The target is a PAS domain-containing protein from an unclassified Flavobacterium; PAS domains are widespread sensory modules. The binder is a minibinder of 67 residues. Structures and outcomes alike are computed here, not measured, and whether any of these designs really binds is unknown.

Target sequence: MGILKGPDHVYELANELYLQLIDKRDIIGKTVKEVLPELETQGIFEILDTVYRTGETFSANEMLIKLDRYGNGKLVDAYLNFIYQAHRDANNNIDGILFFANDVTEQVLSRKKSKKEKKCIRI

Starting binder: SSSERLLEWLKTGFVNFLKIMPNVTRDEVEEIIDDLESRAKEKGVSETLIKNFVEFLKKKAEKKFSQ

The predicted pose of the binder on its target:
């Protein structure tokens, strides 16, 4: 869970669960682009910009996202459930985004493994 | 008010979080509730409004895990 501020999506809040998910520290005051530049080619900044422009909530279920979790340039596959929800100030202007993200990779891979085993059983 | 708008935003976000993340644990939900409470305190929300806010979040969480 966290909060992004302004049109450049600056981290204003990030809880421990989120920091563990991305394996990063000291992200407050940085943009999402600065912390997770690998998201630029994955459509995430377009989604954030659309939420910020329209105020329409975005959600994804089991979306494949590639993360540079270890900071070594090697991307790790993660299946994420996430939501972006715009905040409106007293003047009804959008000024930030509340986000939640959950790593569901284990559930996705377990389901895919069960599906393969079901095919193999039928002889 | 500013406090009430903040709390409505956080409440709506939490309810949506519970709907779209069916695999979250009780411990993870409790951590999110604590983080939301801390955010409300940081923004200077009154003790009375925070108490009612936390009670709302806990009630929604109990409903989710009792089903």
């Amino acid at each position: 869970m966290g909060i992004l501020k302004g049109p450049d999506h600056v981290y204003e809040l990030a809880n421990e669960l989120y920091l563990q998910l991305i394996d990063k520290r000291d992200i407050i005051g940085k943009t999402v682009k600065e912390v997770l530049p690998e998201l630029e080619t994955q459509g995430i900044f377009e989604i954030l910009d659309t939420v910020y422009r329209t105020g329409e909530t975005f959600s994804a279920n089991e979306m494949l996202i590639k993360l540079d979790r270890y900071g070594n340039g090697k991307l790790v596959d993660a299946y994420l459930n996430f939501i972006y929800q715009a905040h409106r100030d007293a003047n009804n202007n959008i000024d930030g985004i509340l986000f939640f993200a959950n790593d569901v990779t284990e559930q996705v891979l377990s389901r895919k493994k069960s599906k393969k085993e079901k095919k193999c059983i039928r002889i | 008010s500013s406090s009430e708008r903040l709390l409505e935003w956080l409440k709506t976000g939490f309810v949506n979080f519970l709907k779209i993340m069916p695999n979250v644990t009780r411990d993870e939900v409790e951590e999110i509730i604590d983080d939301l409470e801390s955010r409300a305190k940081e923004k200077g929300v009154s003790e009375t409004l925070i108490k009612n806010f936390v009670e709302f979040l806990k009630k929604k969480a109990e409903k989710k895990f009792s089903q």

In the starting model, two binder helices and the loop between them cover a mostly nonpolar patch of the target edged with polar and charged groups. On helix 1, W9 lies against the target's I3, Q85, A86, H87, I97 and L98, and its side chain hydrogen-bonds to the backbone of Q85 and A86. T12, G13 and N16 also meet Q85, F17 stacks its bulk on F100, and I20 reaches I83. In the loop, M21 covers N81, F82, F100, A101 and N102, while N23 touches Q107. On helix 2, E28 and E31 rest on L17; I32 sits over M1, L17 and F100; D35 hydrogen-bonds to N15; L36 covers M1; and R39 forms a salt bridge with E12 while contacting I3 and L13. This design is the first reference.

Trial 1 makes the swap K43S, late in helix 2. It scores below the reference, which stays. K43 only grazes the target's E12 in the starting model, and S43 has no steady contact with the target at all. A likely reason is charge: lysine is positive and can favor a nearby glutamate even at the edge of the interface, whereas serine is neutral.

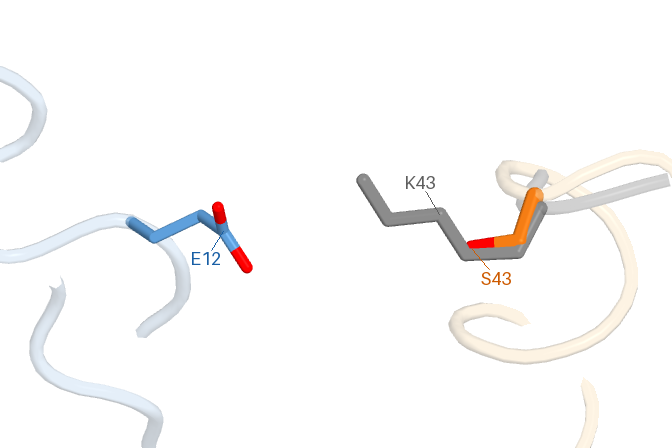
K43S beside the target's E12, with the old side chain in gray, the new one in orange and the target in blue. These views use one predicted model apiece and draw its polar contacts as dashes; the discussion ignores those that don't recur across predictions.

Trial 2 makes the swap G13D, in the middle of helix 1. The swap is predicted to weaken binding by a large margin, so the reference is unchanged. G13 has no side chain, and its backbone hydrogen-bonds to the target's Q85. With D13 the model no longer settles on a reliable placement of the binder, so no replacement contacts can be read. One plausible cause is size, since any side chain here needs room that glycine leaves free.

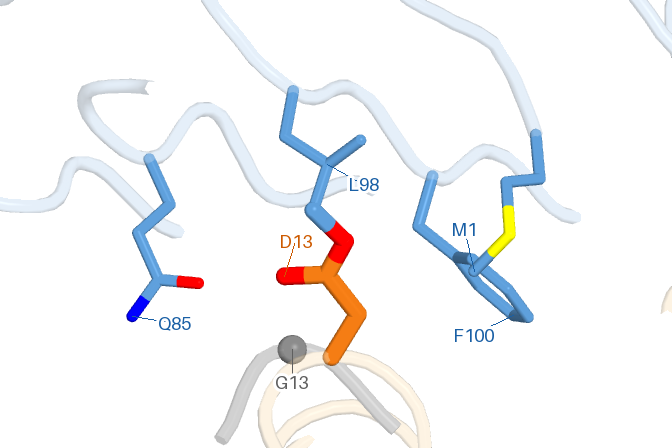
G13D, shown with the target's M1, Q85, L98 and F100.

Trial 3 joins two helix 2 swaps, I32V/K43R. Predicted binding is much weaker, and the reference stays. I32 rests on the target's M1, L17 and F100; the shorter V32 leaves only light contact with L17, F100 and N15. R43 gains a salt bridge with E12 but also comes near K5, another positive charge. Elsewhere, W9 loses I97 and D35 loses M1. Thinner nonpolar packing at 32 may contribute, but the pair does not separate the two effects.

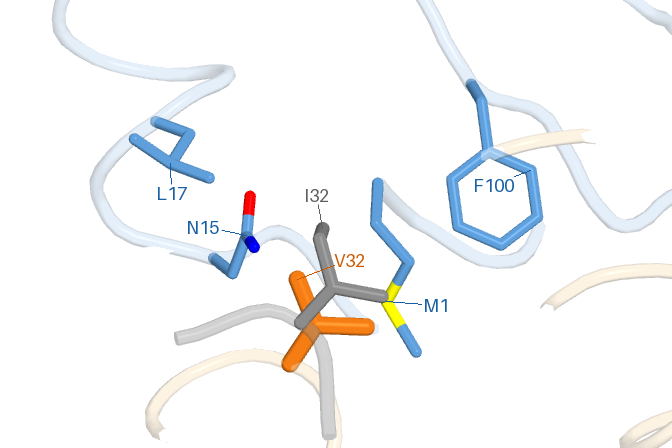
I32V, shown with the target's M1, N15, L17 and F100.

Trial 4 makes the swap L36S, on helix 2. It ranks below the reference, which is kept. L36 covers the target's M1, and S36 scarcely reaches it. Serine is small and polar, so the probable cost is lost nonpolar contact with the methionine.

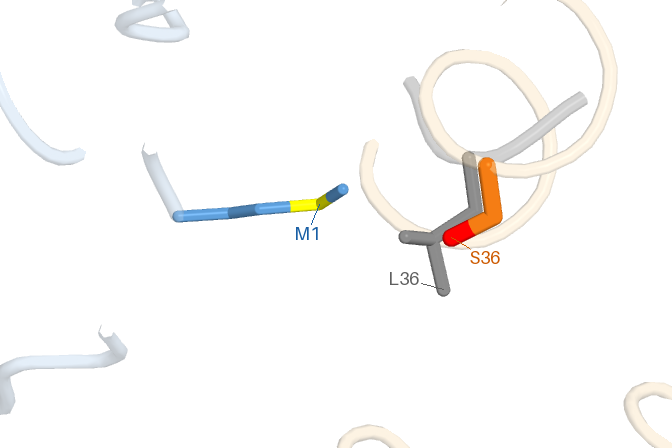
L36S, shown with the target's M1.

Trial 5 combines I32V/D35N, one turn apart on helix 2. The pair scores far below the reference and is not carried forward. V32 keeps M1 but loses L17 and F100. N35 has only light contact with M1, L13 and N15, without the hydrogen bond that D35 makes to N15. I20 gains contacts with N81 and F100 and a backbone hydrogen bond to N102, while M21 loses N81 and F100 and E31 loses L17. The smaller residue at 32 and the missing hydrogen bond at 35 could both matter; the trial cannot apportion the loss.

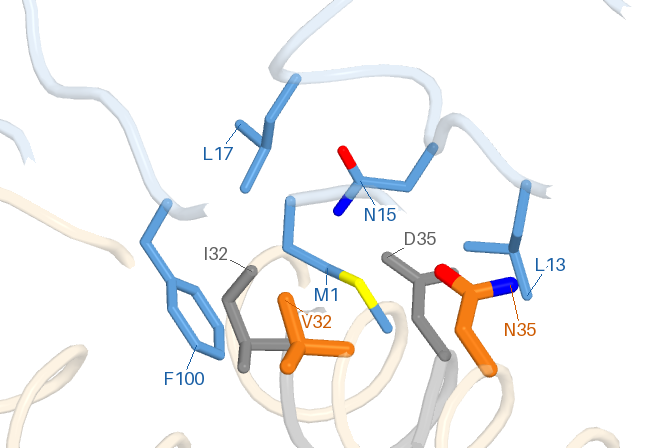
I32V/D35N, shown with the target's M1, L13, N15, L17 and F100.

Trial 6 makes the swap D35E, which keeps the negative charge on helix 2 but lengthens the side chain. Binding is predicted to be far weaker, and the reference remains. D35 touches the target's M1 and N15 and hydrogen-bonds to N15; E35 still lies against N15 but loses both M1 and the hydrogen bond. Since charge is unchanged, the extra length is the likelier problem.

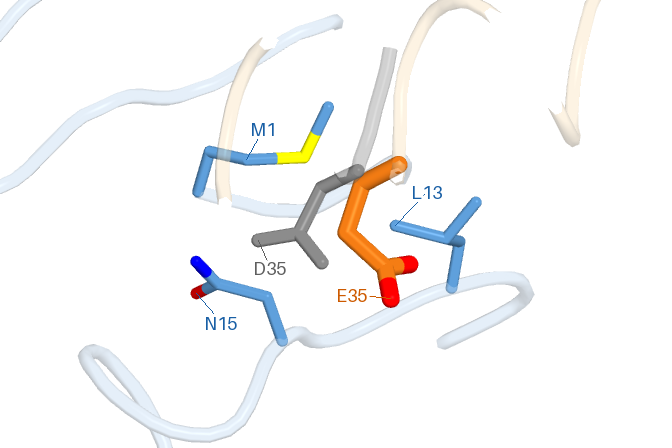
D35E, shown with the target's M1, L13 and N15.

Trial 7 pairs T12S on helix 1 with R39Y on helix 2. Together they score above the reference and become the new one. S12 hydrogen-bonds to the target's Q85, where T12 only packs. Y39 keeps R39's contacts with I3, E12 and L13, but exchanges the salt bridge with E12 for a hydrogen bond. K43 now forms a salt bridge with E12, while W9 loses its backbone hydrogen bond to Q85 and its packing there. An aromatic ring that can also hydrogen-bond plausibly suits this mixed patch, though the share owed to each swap is unknown.

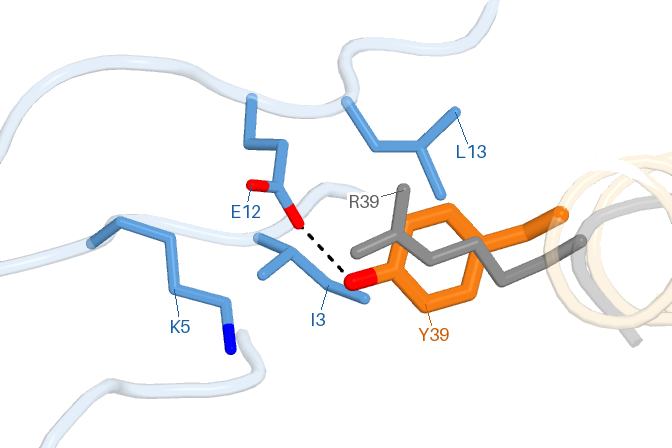
R39Y, shown with the target's I3, K5, E12 and L13.

Trial 8 makes the swap M21Q, in the loop between the helices. It scores about level with the reference, which stays. M21 spreads over the target's N81, F100, A101 and N102. Q21 packs only on N102, but hydrogen-bonds to that residue and to the backbone of N81. Polar contacts may roughly repay the nonpolar ones given up.

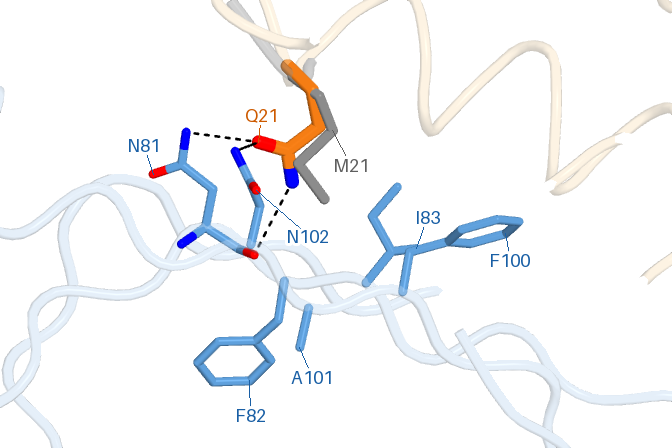
M21Q, shown with the target's N81, F82, I83, F100, A101 and N102.

Trial 9 makes the swap F17L, on helix 1. The prediction is much weaker binding, so the reference stands. Both F17 and L17 contact the target's F100, so the list of contacts alone does not explain the size of the drop. Leucine is smaller and has no aromatic ring, which may make it a poorer partner for a phenylalanine.

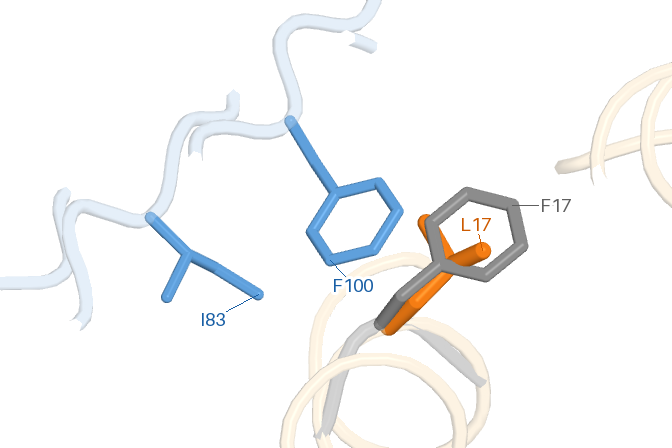
F17L, shown with the target's I83 and F100.

Trial 10 joins N16Y on helix 1 with L36I on helix 2. The combination ranks below the reference and is dropped. N16 hydrogen-bonds to the target's Q85; Y16 instead packs on T57 and I83 and hydrogen-bonds to S59. I36 still covers M1. W9 regains its backbone hydrogen bond to Q85 and packs there, and M21 gains I83, but D35 loses M1. With this many gains, the contacts do not explain the result, and neither swap can be singled out.

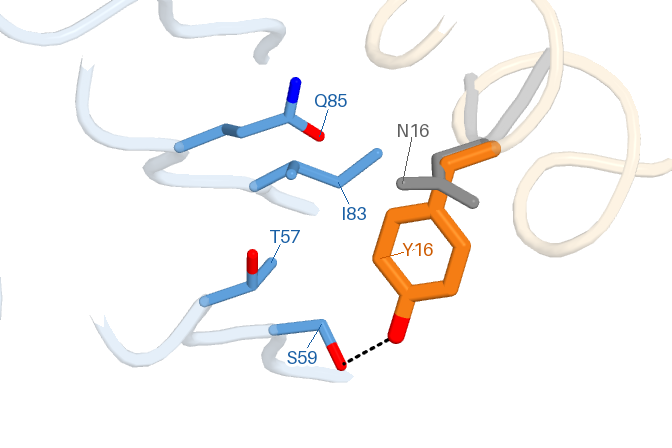
N16Y, shown with the target's T57, S59, I83 and Q85.

Trial 11 pairs G13Q on helix 1 with E28H on helix 2. Predicted binding falls far below the reference, which is retained. G13 lies lightly near the target's Q85, L98 and F100; Q13 packs on Q85 and L98 and hydrogen-bonds to Q85. H28 keeps E28's contact with L17, and M21 gains I83. Yet W9 loses I3, I97 and its side-chain hydrogen bond to the backbone of Q85. Bulk at 13 may disturb the neighboring tryptophan, though E28H could share the blame.

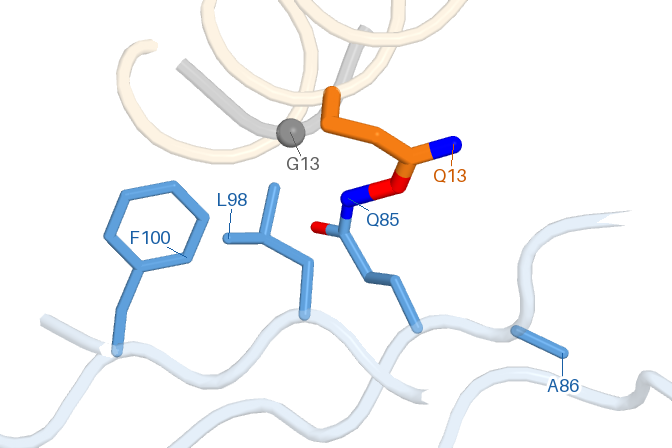
G13Q, shown with the target's Q85, A86, L98 and F100.

Trial 12 combines M21F in the loop with D35T on helix 2. The outcome is about the same as the reference, which remains in place. F21 keeps M21's contacts and adds the target's F82 and I83. T35 packs on M1, L13 and N15 but loses D35's hydrogen bond to N15; E31 picks up one to N15, and I32 loses L17. The wider nonpolar contact at 21 may offset a cost at 35, but the pair cannot show it.

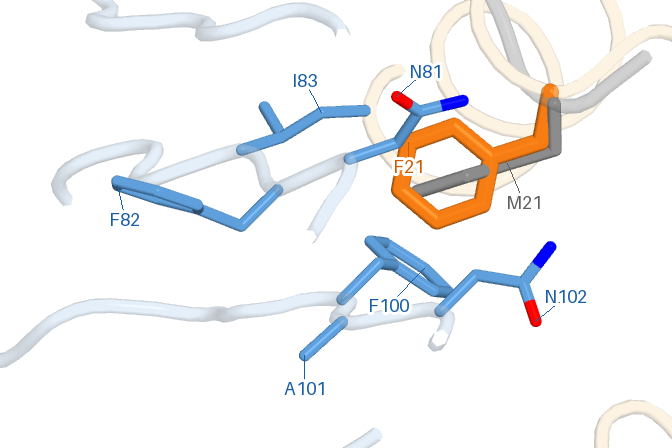
M21F, shown with the target's N81, F82, I83, F100, A101 and N102.

Trial 13 makes the swap I32N, on helix 2. It scores above the reference and replaces it. In the outgoing reference, I32 packs on the target's L17 and F100; N32 keeps F100, adds M1 and hydrogen-bonds to N15, giving up L17. D35 loses its packing on M1. Asparagine's polarity probably helps, since it can pair with N15, which a nonpolar side chain cannot do.

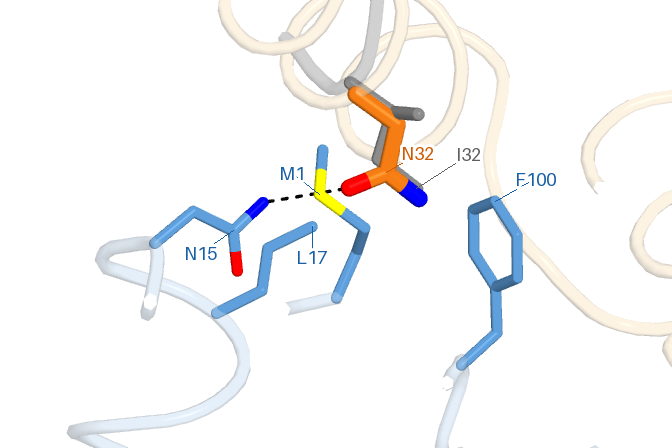
I32N, shown with the target's M1, N15, L17 and F100.

Trial 14 joins L10Y on helix 1 with N23K in the loop. The pair is predicted to weaken binding, and the reference holds. L10 is only lightly in contact with the target's I3 and L98, whereas Y10 packs on I3. K23 still packs on Q107 but lacks N23's hydrogen bond. That lost bond is a possible cost, though the effect of L10Y is not isolated.

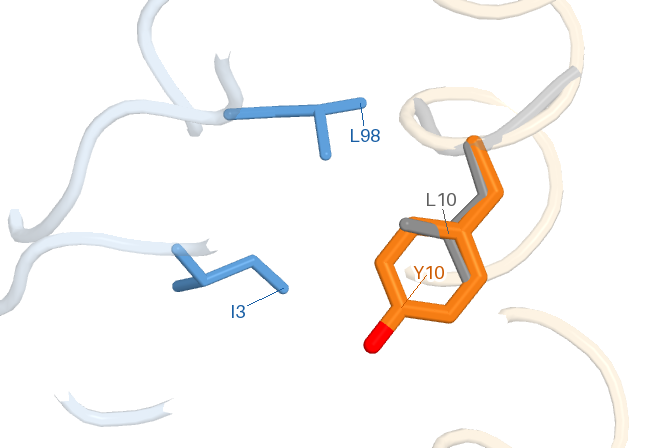
L10Y, shown with the target's I3 and L98.

Trial 15 makes two helix 1 swaps, W9M/N16M. The result ranks below the reference and is not adopted. M9 packs on the target's H87 and R88 and has a backbone hydrogen bond to Q85, but loses W9's contacts with I3, A86, I97 and L98 and its side-chain hydrogen bonds. M16 packs on I83 in place of N16's hydrogen bond to Q85. S2, R5 and G13 gain contacts, while S12 loses its hydrogen bond to Q85 and Y39 loses packing on E12. Methionine is smaller than tryptophan and cannot hydrogen-bond in the same way, a likely part of the cost.

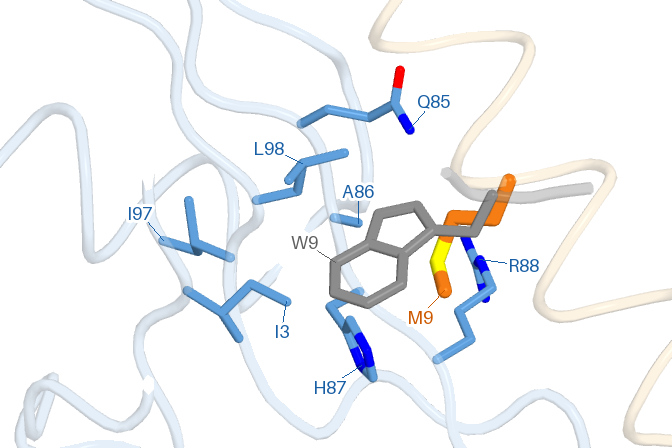
W9M, shown with the target's I3, Q85, A86, H87, R88, I97 and L98.

Trial 16 pairs N23D in the loop with Y39L on helix 2. Predicted binding is weaker than for the reference, which is kept. D23 merely grazes the target's Q107, losing N23's hydrogen bond. L39 holds on to I3 but loses L13 and E12, including the hydrogen bond to E12, and N32 loses M1. Leucine's lack of a polar group may hurt beside E12, but both swaps remove contacts.

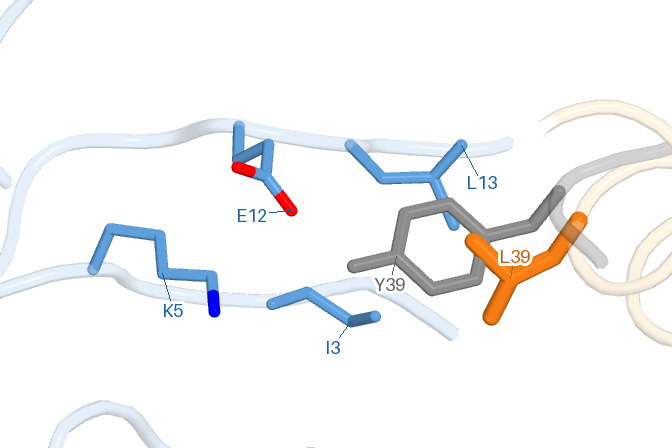
Y39L, shown with the target's I3, K5, E12 and L13.

Trial 17 joins Y39E/K43N, both on helix 2. The pair scores far below the reference, which stands. E39 still packs on the target's I3 and L13 but sets a negative charge near E12. N43 has no steady contact, so K43's salt bridge with E12 is gone. W9 gains packing on Q85. Repulsion at 39 and the lost positive charge at 43 both plausibly count against the pair.

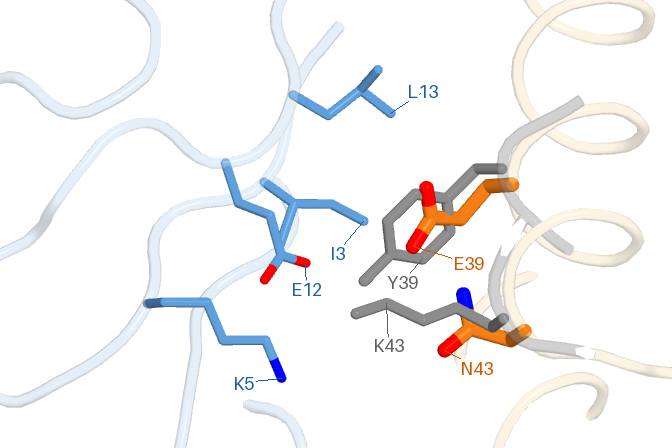
Y39E/K43N, shown with the target's I3, K5, E12 and L13.

The best design overall is the reference from trial 13, carrying T12S, I32N and R39Y. It is predicted to bind far more strongly than the starting design, and its modelled interface is confident.

Final binder: SSSERLLEWLKSGFVNFLKIMPNVTRDEVEENIDDLESYAKEKGVSETLIKNFVEFLKKKAEKKFSQ

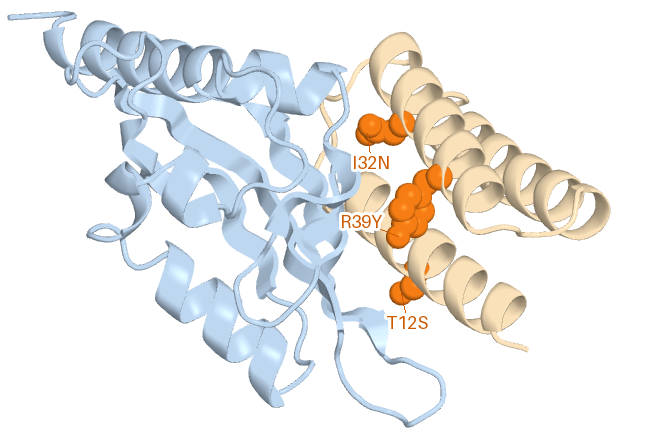
The whole final complex, with the target in pale blue, the binder in pale orange and the side chains that differ from the start as orange spheres.

Taken together, the predictions favor a binder that fills the target's nonpolar patch and answers the polar groups around it. On helix 1, they favor a large aromatic at 17 against F100. Tryptophan at 9 looks valuable across I3, A86, H87, I97 and L98, though its only replacement came with another swap. Glycine is favored at 13: aspartate alone costs a great deal, and glutamine does too, in a pair. Serine at 12 and asparagine at 16 both hydrogen-bond to Q85, but neither position is tested alone.

In the loop, 21 is forgiving: glutamine holds level alone, as does phenylalanine in a pair. Asparagine at 23 hydrogen-bonds to Q107, and both replacements lose that bond in pairs that score lower.

On helix 2, asparagine at 32 suits the mix of M1, F100 and N15, whereas both pairs with valine there fare much worse. Aspartate at 35 is a sound choice beside N15; glutamate is far worse, while threonine is tolerated in a pair. Leucine at 36 should stay nonpolar to cover M1. Near E12, the predictions favor tyrosine at 39 and a positive lysine at 43. What to avoid is added bulk at 13, a small polar residue at 36, and, more tentatively because it was tried only in a pair, negative charge at 39.